# Substitutions in a minibinder against a Runella LytTR family transcriptional regulator

Target, from the Runella regulator: MNTQPLLTSFPASSGTHSNNSIIIPNGTRQIVIPMSQLVCMEGSGNYAYIYTSDGRRYLVSKTLKSYADILDKTVFLRVHKSWIINLAFLQDYCEDDRSLRLQGGREIAISRRRIREVCPVLRRVA

Starting minibinder, 80 residues: DEREEDRQLVQILLYAVEGFFSIDGIFKAVEKRAKFFRKKYEKFVKELKKIVEEAKKGKKSKKEFAKELKEELEEFLKEL

Backbone model:
């Protein structure tokens, strides 16, 4: 509780030059993770898992929605109620299966309700 | 907005350069995204491809290649 991520020190999510890292509590210390190393995030109730490019996973006590509001929307895309992905790590996608695959092999479902907003973006960058 | 689409492509490449991608991974990211830039930016696309090709031939470190590529991407982003 006393070592929550320090996202409140960053400006609003609309400013790309103002928010380049996420701060994650780690005991009495803080871990600073560049957003370029964030592969994807998985929501779990009031918590989220953050998956980084070095293969690590971090648990934070913030909702996926709170991250969706502050992450760089040019690169981070919410594809499911439980998933935000970093488009830089997008390997491929399949519209028929409503799924995508990230570098490293992780497969993620795309919400049926989000298909209309998600697939046009995937077509432009994949 | 077409300018936003081009900004998105540049930001994706900047993230790949900084995101623990291997040098080959960065080559693939550039080559994959080059086809999505508008034709009016073909000079910029040619410069990106030149940077990639020179790195493939010249035994540049990932750090040296990433710096050169990042500089080119950031210069282009200023135009948008």
């Amino acid at each position: 509780m006393n070592t929550q991520p320090l996202l409140t020190s960053f400006p609003a999510s609309s400013g790309t030059h103002s928010n380049n890292s996420i701060i994650i509590p780690n005991g009495t210390r803080q871990i600073v993770i560049p957003m370029s190393q964030l592969v994807c995030m998985e929501g779990s109730g009031n918590y989220a898992y953050i998956y980084t490019s070095d293969g690590r996973r971090y648990l934070v006590s913030k909702t996926l929605k709170s991250y969706a509001d502050i992450l760089d929307k040019t690169v981070f895309l919410r594809v499911h109620k439980s998933w935000i992905i970093n488009l830089a790590f997008l390997q491929d996608y399949c519209e028929d299966d409503r799924s995508l695959r990230l570098q490293g092999g992780r497969e993620i479902a795309i919400s049926r309700r989000r298909i209309r907003e998600v697939c046009p973006v995937l077509r432009r960058v994949a | 907005d077409e300018r936003e689409e081009d900004r998105q492509l540049v930001q994706i490449l900047l993230y790949a350069v900084e995101g623990f991608f291997s040098i080959d991974g960065i080559f693939k990211a550039v080559e994959k995204r080059a086809k999505f830039f508008r034709k009016k930016y073909e000079k910029f696309v040619k410069e990106l491809k030149k940077i990639v090709e020179e790195a493939k031939k010249g035994k540049k470190s990932k750090k040296e290649f990433a710096k050169e590529l990042k500089e080119e991407l950031e210069e282009f982003l200023k135009e948008l």

The target's site combines a hydrophobic surface, including M35, V75, L87, A88, F89 and V125, with polar groups such as D54, D72, Q103 and R124. The binder meets it with two helices and the loop between them.

All structures here are computed, and every verdict on binding reflects a prediction model's assessment of the interface rather than a measurement. Each candidate is made from the parent, the best design so far. Substituted residues are always the binder's, and the partners they touch are the target's.

## E5Y, R33Y and F36Y

E5 forms a salt bridge with the target's R124, R33 hydrogen-bonds to the backbone of L87 and V125, and F36 rests against R124, V125 and A126. What happens if all three become tyrosine?

The candidate is predicted to bind far worse. The model cannot place it reliably, so the damage cannot be traced to any one contact.

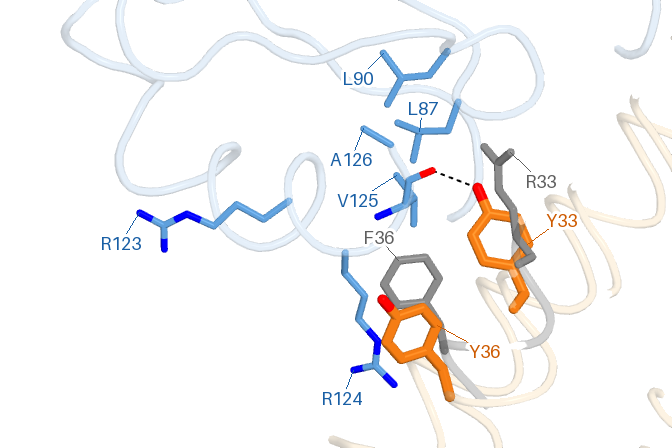
R33Y and F36Y near target L87, R124 and V125, with old side chains gray, new ones orange and target residues blue. The close-ups each come from a single predicted structure, whose polar contacts are dashed; only those that persist from model to model count as bonds in the text.

## E5Q and G19L

Glutamine removes the charge facing R124, while leucine adds a side chain at G19, whose backbone hydrogen-bonds to S53. How does the pair fare?

It comes out far behind in the prediction, with no dependable pose. The end of the first helix may need glycine's small size, though E5Q could also contribute.

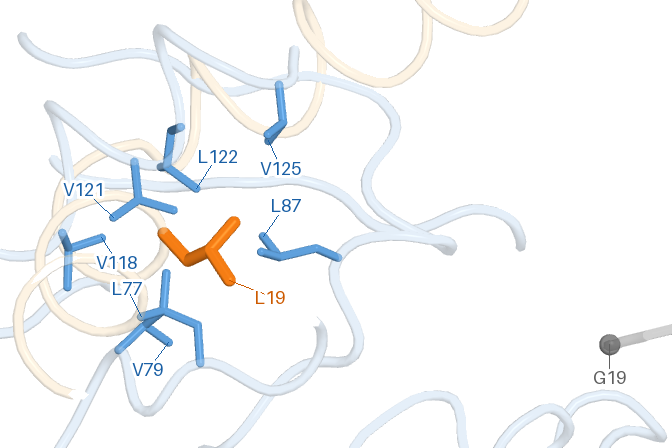
G19L overlaid on the parent's pose, with target L87, V121 and V125.

## Y15F and F20W

Y15 lies against M35, S36, V75 and F76 and hydrogen-bonds to D72, while F20 touches Q37, S53 and D54. Can other aromatic rings do these jobs?

By the model, this candidate is much less likely to bind. F15 keeps the packing but lacks the hydroxyl for D72, and W20 moves to F89. Either change could be costly.

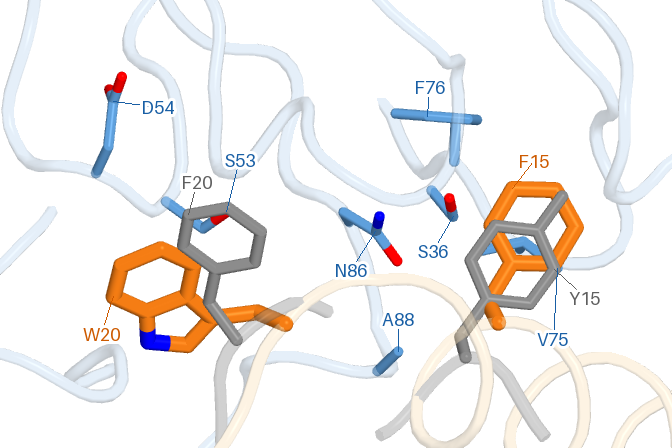
Y15F and F20W with target S36, S53, D54, V75 and F76.

## E5D and L9F

E5 pairs with R124, and L9 touches V125. What comes of shortening the acid and enlarging the hydrophobe?

The combination is computed to be strongly unfavorable. D5 keeps the salt bridge and F9 reaches R124 and V125, but R33 loses its bond to L87 and the loop sheds some packing. Perhaps the ring nudges the binder out of position.

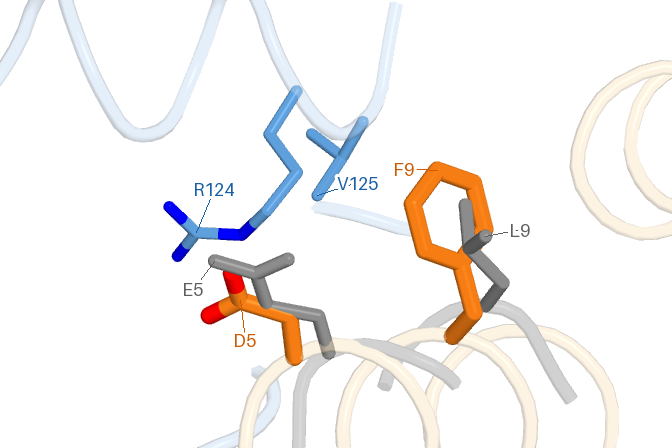
L9F and E5D beside target R124 and V125.

## F20Y and F21L

In the loop, F20 faces Q37, S53 and D54, while F21 faces A88, F89 and Q103. What do tyrosine and leucine do here?

This candidate is predicted to bind better and becomes the parent. The positions trade partners: L21 meets D54, while Y20 settles against A88, F89 and Q103, hydrogen-bonding to Q103 and the backbone of A88. The rearrangement may suit this partly polar surface, even though E18 loses its backbone bond to S36.

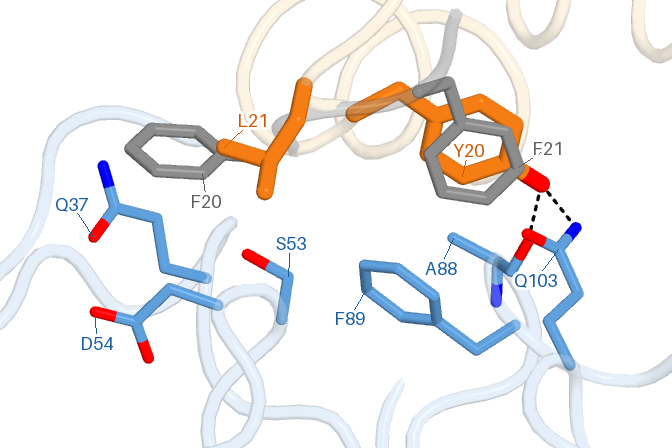
F20Y and F21L with target D54, A88, F89 and Q103.

## R7L and I12V

In the first helix, R7 has no lasting partner, whereas I12 nestles against L87, A88 and V125. Does it matter if one loses its charge and the other a methyl group?

Binding is predicted to be far worse, and the placement is uncertain. Valine may underfill the hydrophobic patch, although R7L cannot be excused.

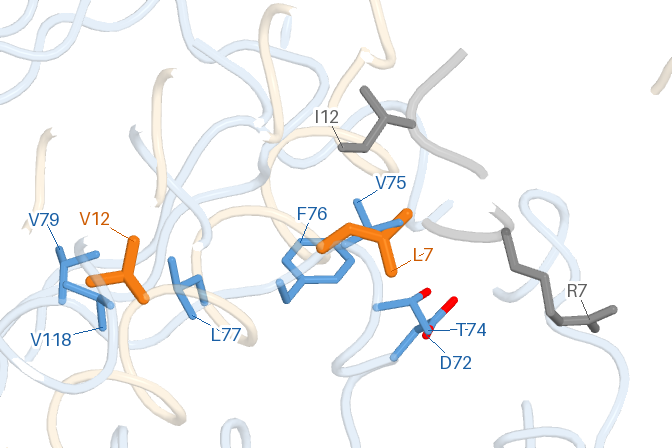
I12V and R7L overlaid on the parent's pose, with target T74, V75 and F76.

## R7Y, E18P and L21I

R7 has no steady contact, E18 touches S18, and L21 touches D54. How do tyrosine, proline and isoleucine compare?

They come out far behind in the prediction, without a trustworthy pose. Proline lacks a backbone NH and may distort the end of the first helix.

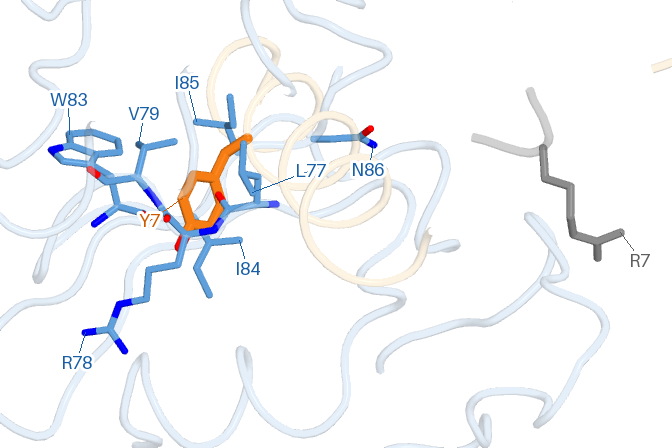
R7Y overlaid on the parent's pose, with target R78, W83 and N86.

## Q8V and Y15H

Q8 hydrogen-bonds to R124 and the backbone of T74, and Y15 bonds to D72 from its seat by M35 and V75. What do smaller side chains achieve?

The candidate is much less likely to bind, by the model. V8 merely touches T74, and H15 bonds to N86 instead of D72. Losing the original polar links probably matters.

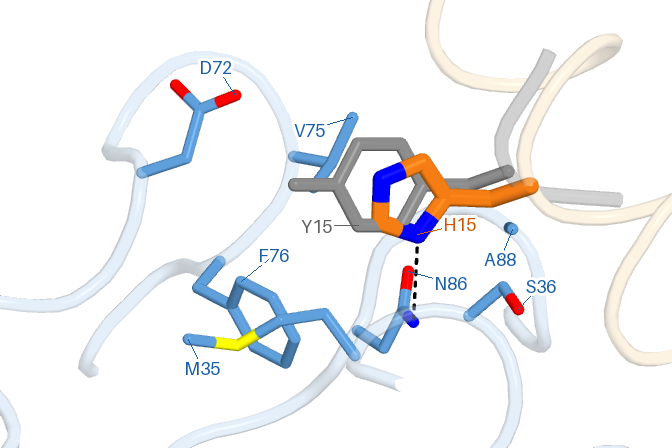
Y15H among target M35, D72, V75 and N86.

## Y20F, L21D and R33Y

Y20 bonds to A88 and Q103, L21 touches D54, and R33 bonds to the backbone of L87, L90 and V125. What follows from replacing all three?

The prediction is about level, and the parent stays. F20 packs without hydrogen bonds, D21 finds no steady partner, and Y33 only grazes L87 and V125. New contacts from Q11 to D72 and V75 may compensate.

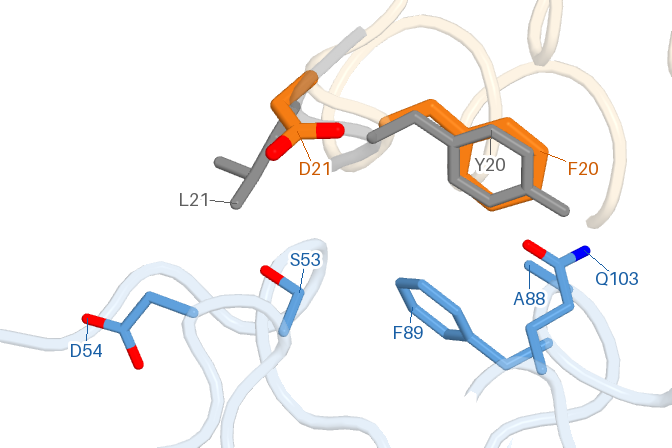
Y20F and L21D with target D54, A88, F89 and Q103.

## E5R, L9F and K32Q

E5 pairs with R124, L9 brushes V125, and K32 bonds to the backbone of Q91. How does a charge reversal fare alongside a ring and an amide?

The set is computed to be highly unfavorable. R5 touches R124 without a salt bridge, F9 covers R124 and V125, and Q32 switches to the backbone of V125. Charge repulsion and bulk are plausible causes, and R33 again loses its bond to L87.

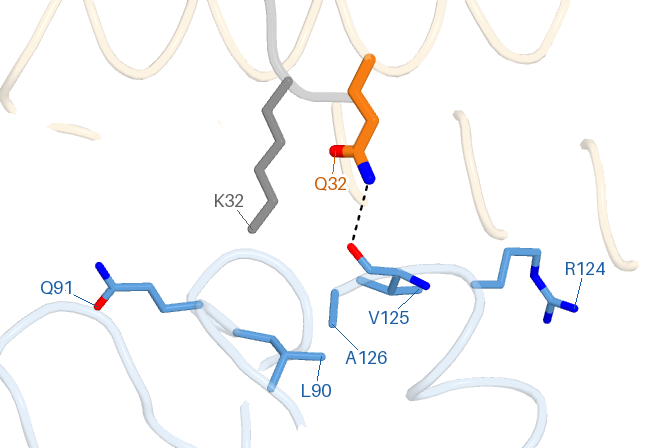
K32Q near target Q91 and V125.

## R7L, E18K and F36A

R7 lacks a stable partner, E18 touches S18, and F36 in the second helix covers V125 and A126. What if they become leucine, lysine and alanine?

Predicted binding is far worse, with no reliable placement. Alanine may leave V125 too exposed, but its effect is not isolated.

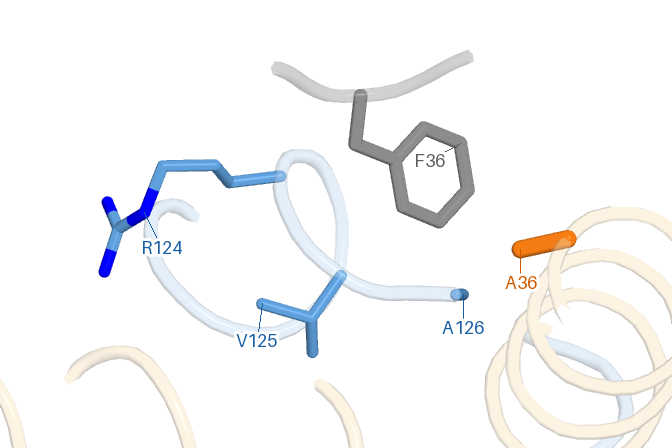
F36A overlaid on the parent's pose, with target R124, V125 and A126.

## E5D, Y20Q and F36L

E5 pairs with R124, Y20 lies on A88, F89 and Q103, and F36 covers V125 and A126. What happens when each gets smaller?

This candidate comes out ahead in the prediction and becomes the parent. D5 keeps the salt bridge, Q20 bonds to Q103, and L36 touches V125. Meanwhile Y15 adds packing against D72, and R33 gains a bond to the backbone of A88. Together, the smaller side chains may let the helices seat better.

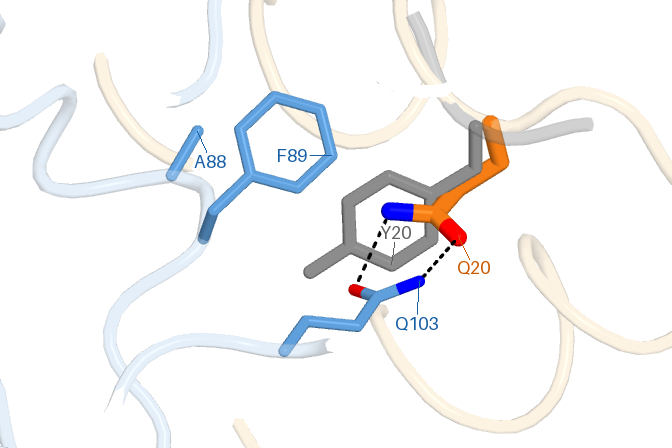
Y20Q beside target A88, F89 and Q103.

## I12F and K32D

I12 sits against L87, A88 and V125, and K32 bonds to the backbone of Q91. How are a ring and an acid received?

By the model, binding becomes much less likely, and the pose is unresolved. Phenylalanine may overfill the patch, and aspartate cannot donate lysine's hydrogen bond.

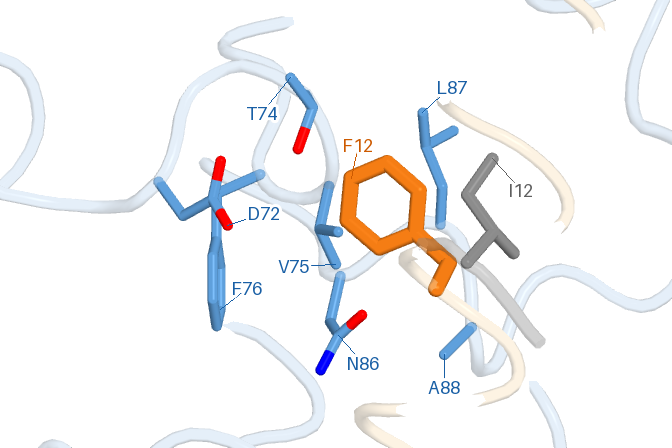
I12F overlaid on the parent's pose, with target V75, L87 and A88.

## L9V and Q20I

L9 touches V125, and Q20 bonds to Q103. Do beta-branched hydrophobes suit these positions?

The candidate is predicted to bind far worse and cannot be placed with confidence. Isoleucine's side chain cannot hydrogen-bond to Q103, and valine may weaken the helix.

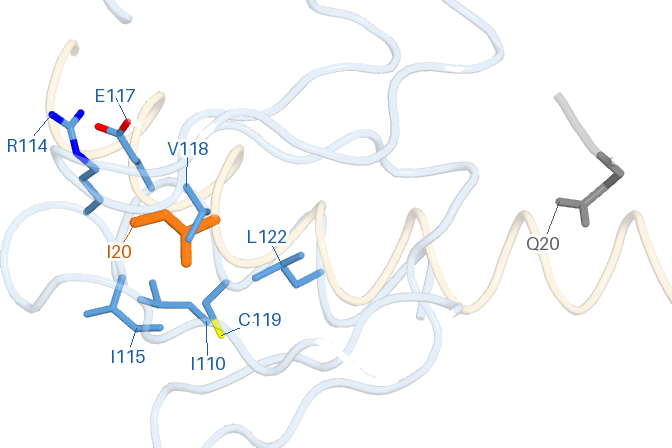
Q20I overlaid on the parent's pose, with target R114, I115 and V118.

## D5E, L21F and F27I

D5 pairs with R124, L21 touches S53 and D54, and F27 in the second helix has no steady target contact. What if the first two revert and the third becomes isoleucine?

Predicted binding is essentially unchanged, so the parent stays. E5 keeps the salt bridge, F21 adds Q37, and I27 has no regular partner. These positions appear to allow some latitude.

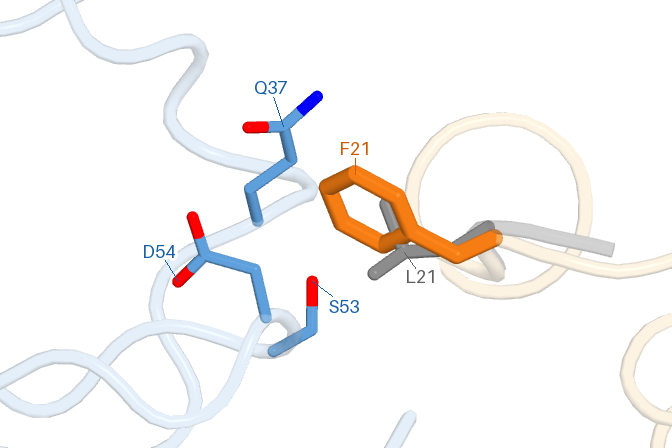
L21F with target Q37, S53 and D54.

## L9F and R33Q

L9 touches V125, while R33 bonds to the backbone of L87, A88, L90 and V125. How do phenylalanine and glutamine fare?

They are computed to be strongly unfavorable. F9 reaches R124 and V125, but Q33 holds no steady contact and L36 leaves V125. Since an earlier candidate lost arginine's bonds and stayed level, F9 may share the blame.

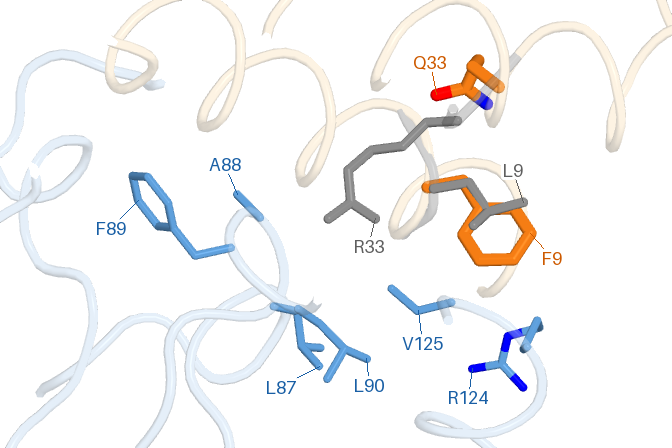
R33Q and L9F with target L87, A88, L90, R124 and V125.

## Q8E, K32M and R33K

Q8, K32 and R33 all hydrogen-bond to target backbone, at T74, at Q91 and around L87 respectively. Can side chains of similar size stand in?

The candidate comes out far behind in the prediction, with no settled pose. Lost donors may explain it: glutamate and methionine side chains offer none, and lysine lacks arginine's broad bonding group.

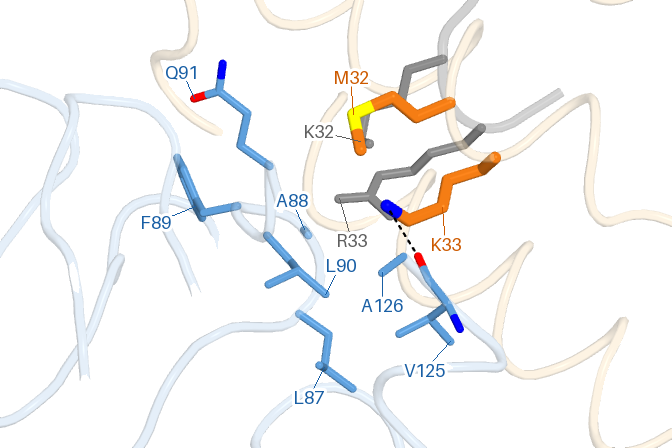
R33K and K32M near target L87, L90, Q91 and V125.

## Y15R and G19K

Y15 contacts H17, M35, S36, D72 and V75, and the backbone of G19 bonds to S53. What do long, positive side chains bring?

Binding is predicted to be far worse, and no clear pose emerges. Losing either the ring's fit or glycine's compactness could be responsible.

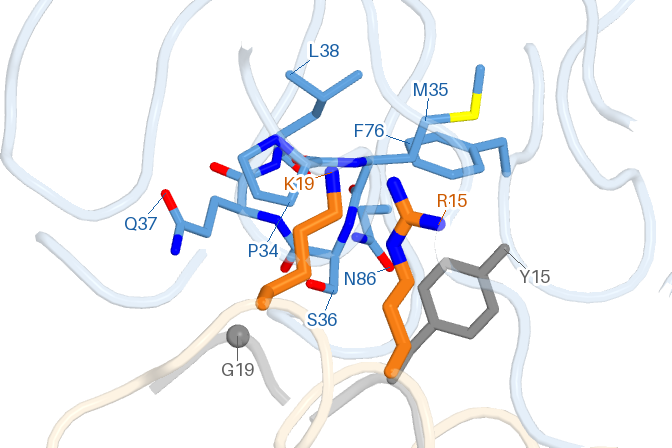
Y15R and G19K overlaid on the parent's pose, with target M35, S36 and F76.

## The final design and what the target wants

The best design comes from the E5D, Y20Q and F36L candidate. Relative to the start it carries E5D, F20Q, F21L and F36L, and it is predicted to bind far better.

Final sequence: DEREDDRQLVQILLYAVEGQLSIDGIFKAVEKRAKLFRKKYEKFVKELKKIVEEAKKGKKSKKEFAKELKEELEEFLKEL

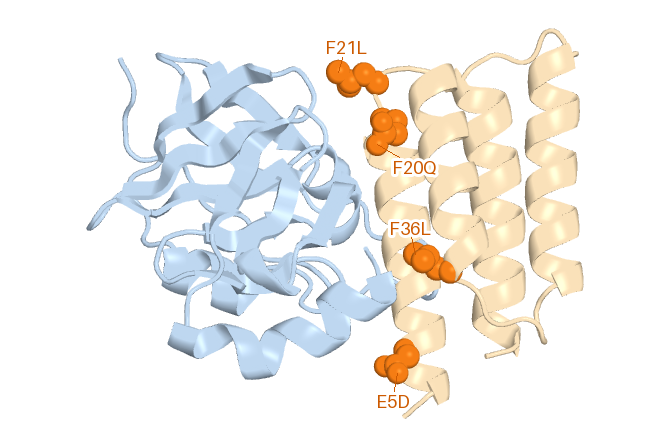
The final complex, with the target pale blue, the binder pale orange and side chains that differ from the start as orange spheres.

Because substitutions always come in groups, preferences at single positions are inferences. On the binder's first helix, the predictions favor an acid at 5 for R124, glutamine at 8 for T74 and R124, leucine at 9 for V125, and isoleucine at 12 for L87, A88 and V125. They also favor tyrosine at 15, which combines packing with a bond to D72, and glycine at 19.

The loop is more adaptable, with a hydrogen-bonding residue at 20 for Q103 and leucine or phenylalanine at 21 among the favored choices. On the second helix, the predictions favor K32 and R33 as donors to the target's backbone, although one combination tolerates Y33, and leucine at 36 against V125.

They argue against phenylalanine at 9, resizing 12, replacing Y15, adding bulk at 19 and removing the negative charge at 5. Every candidate carrying one of those changes is predicted to bind far worse.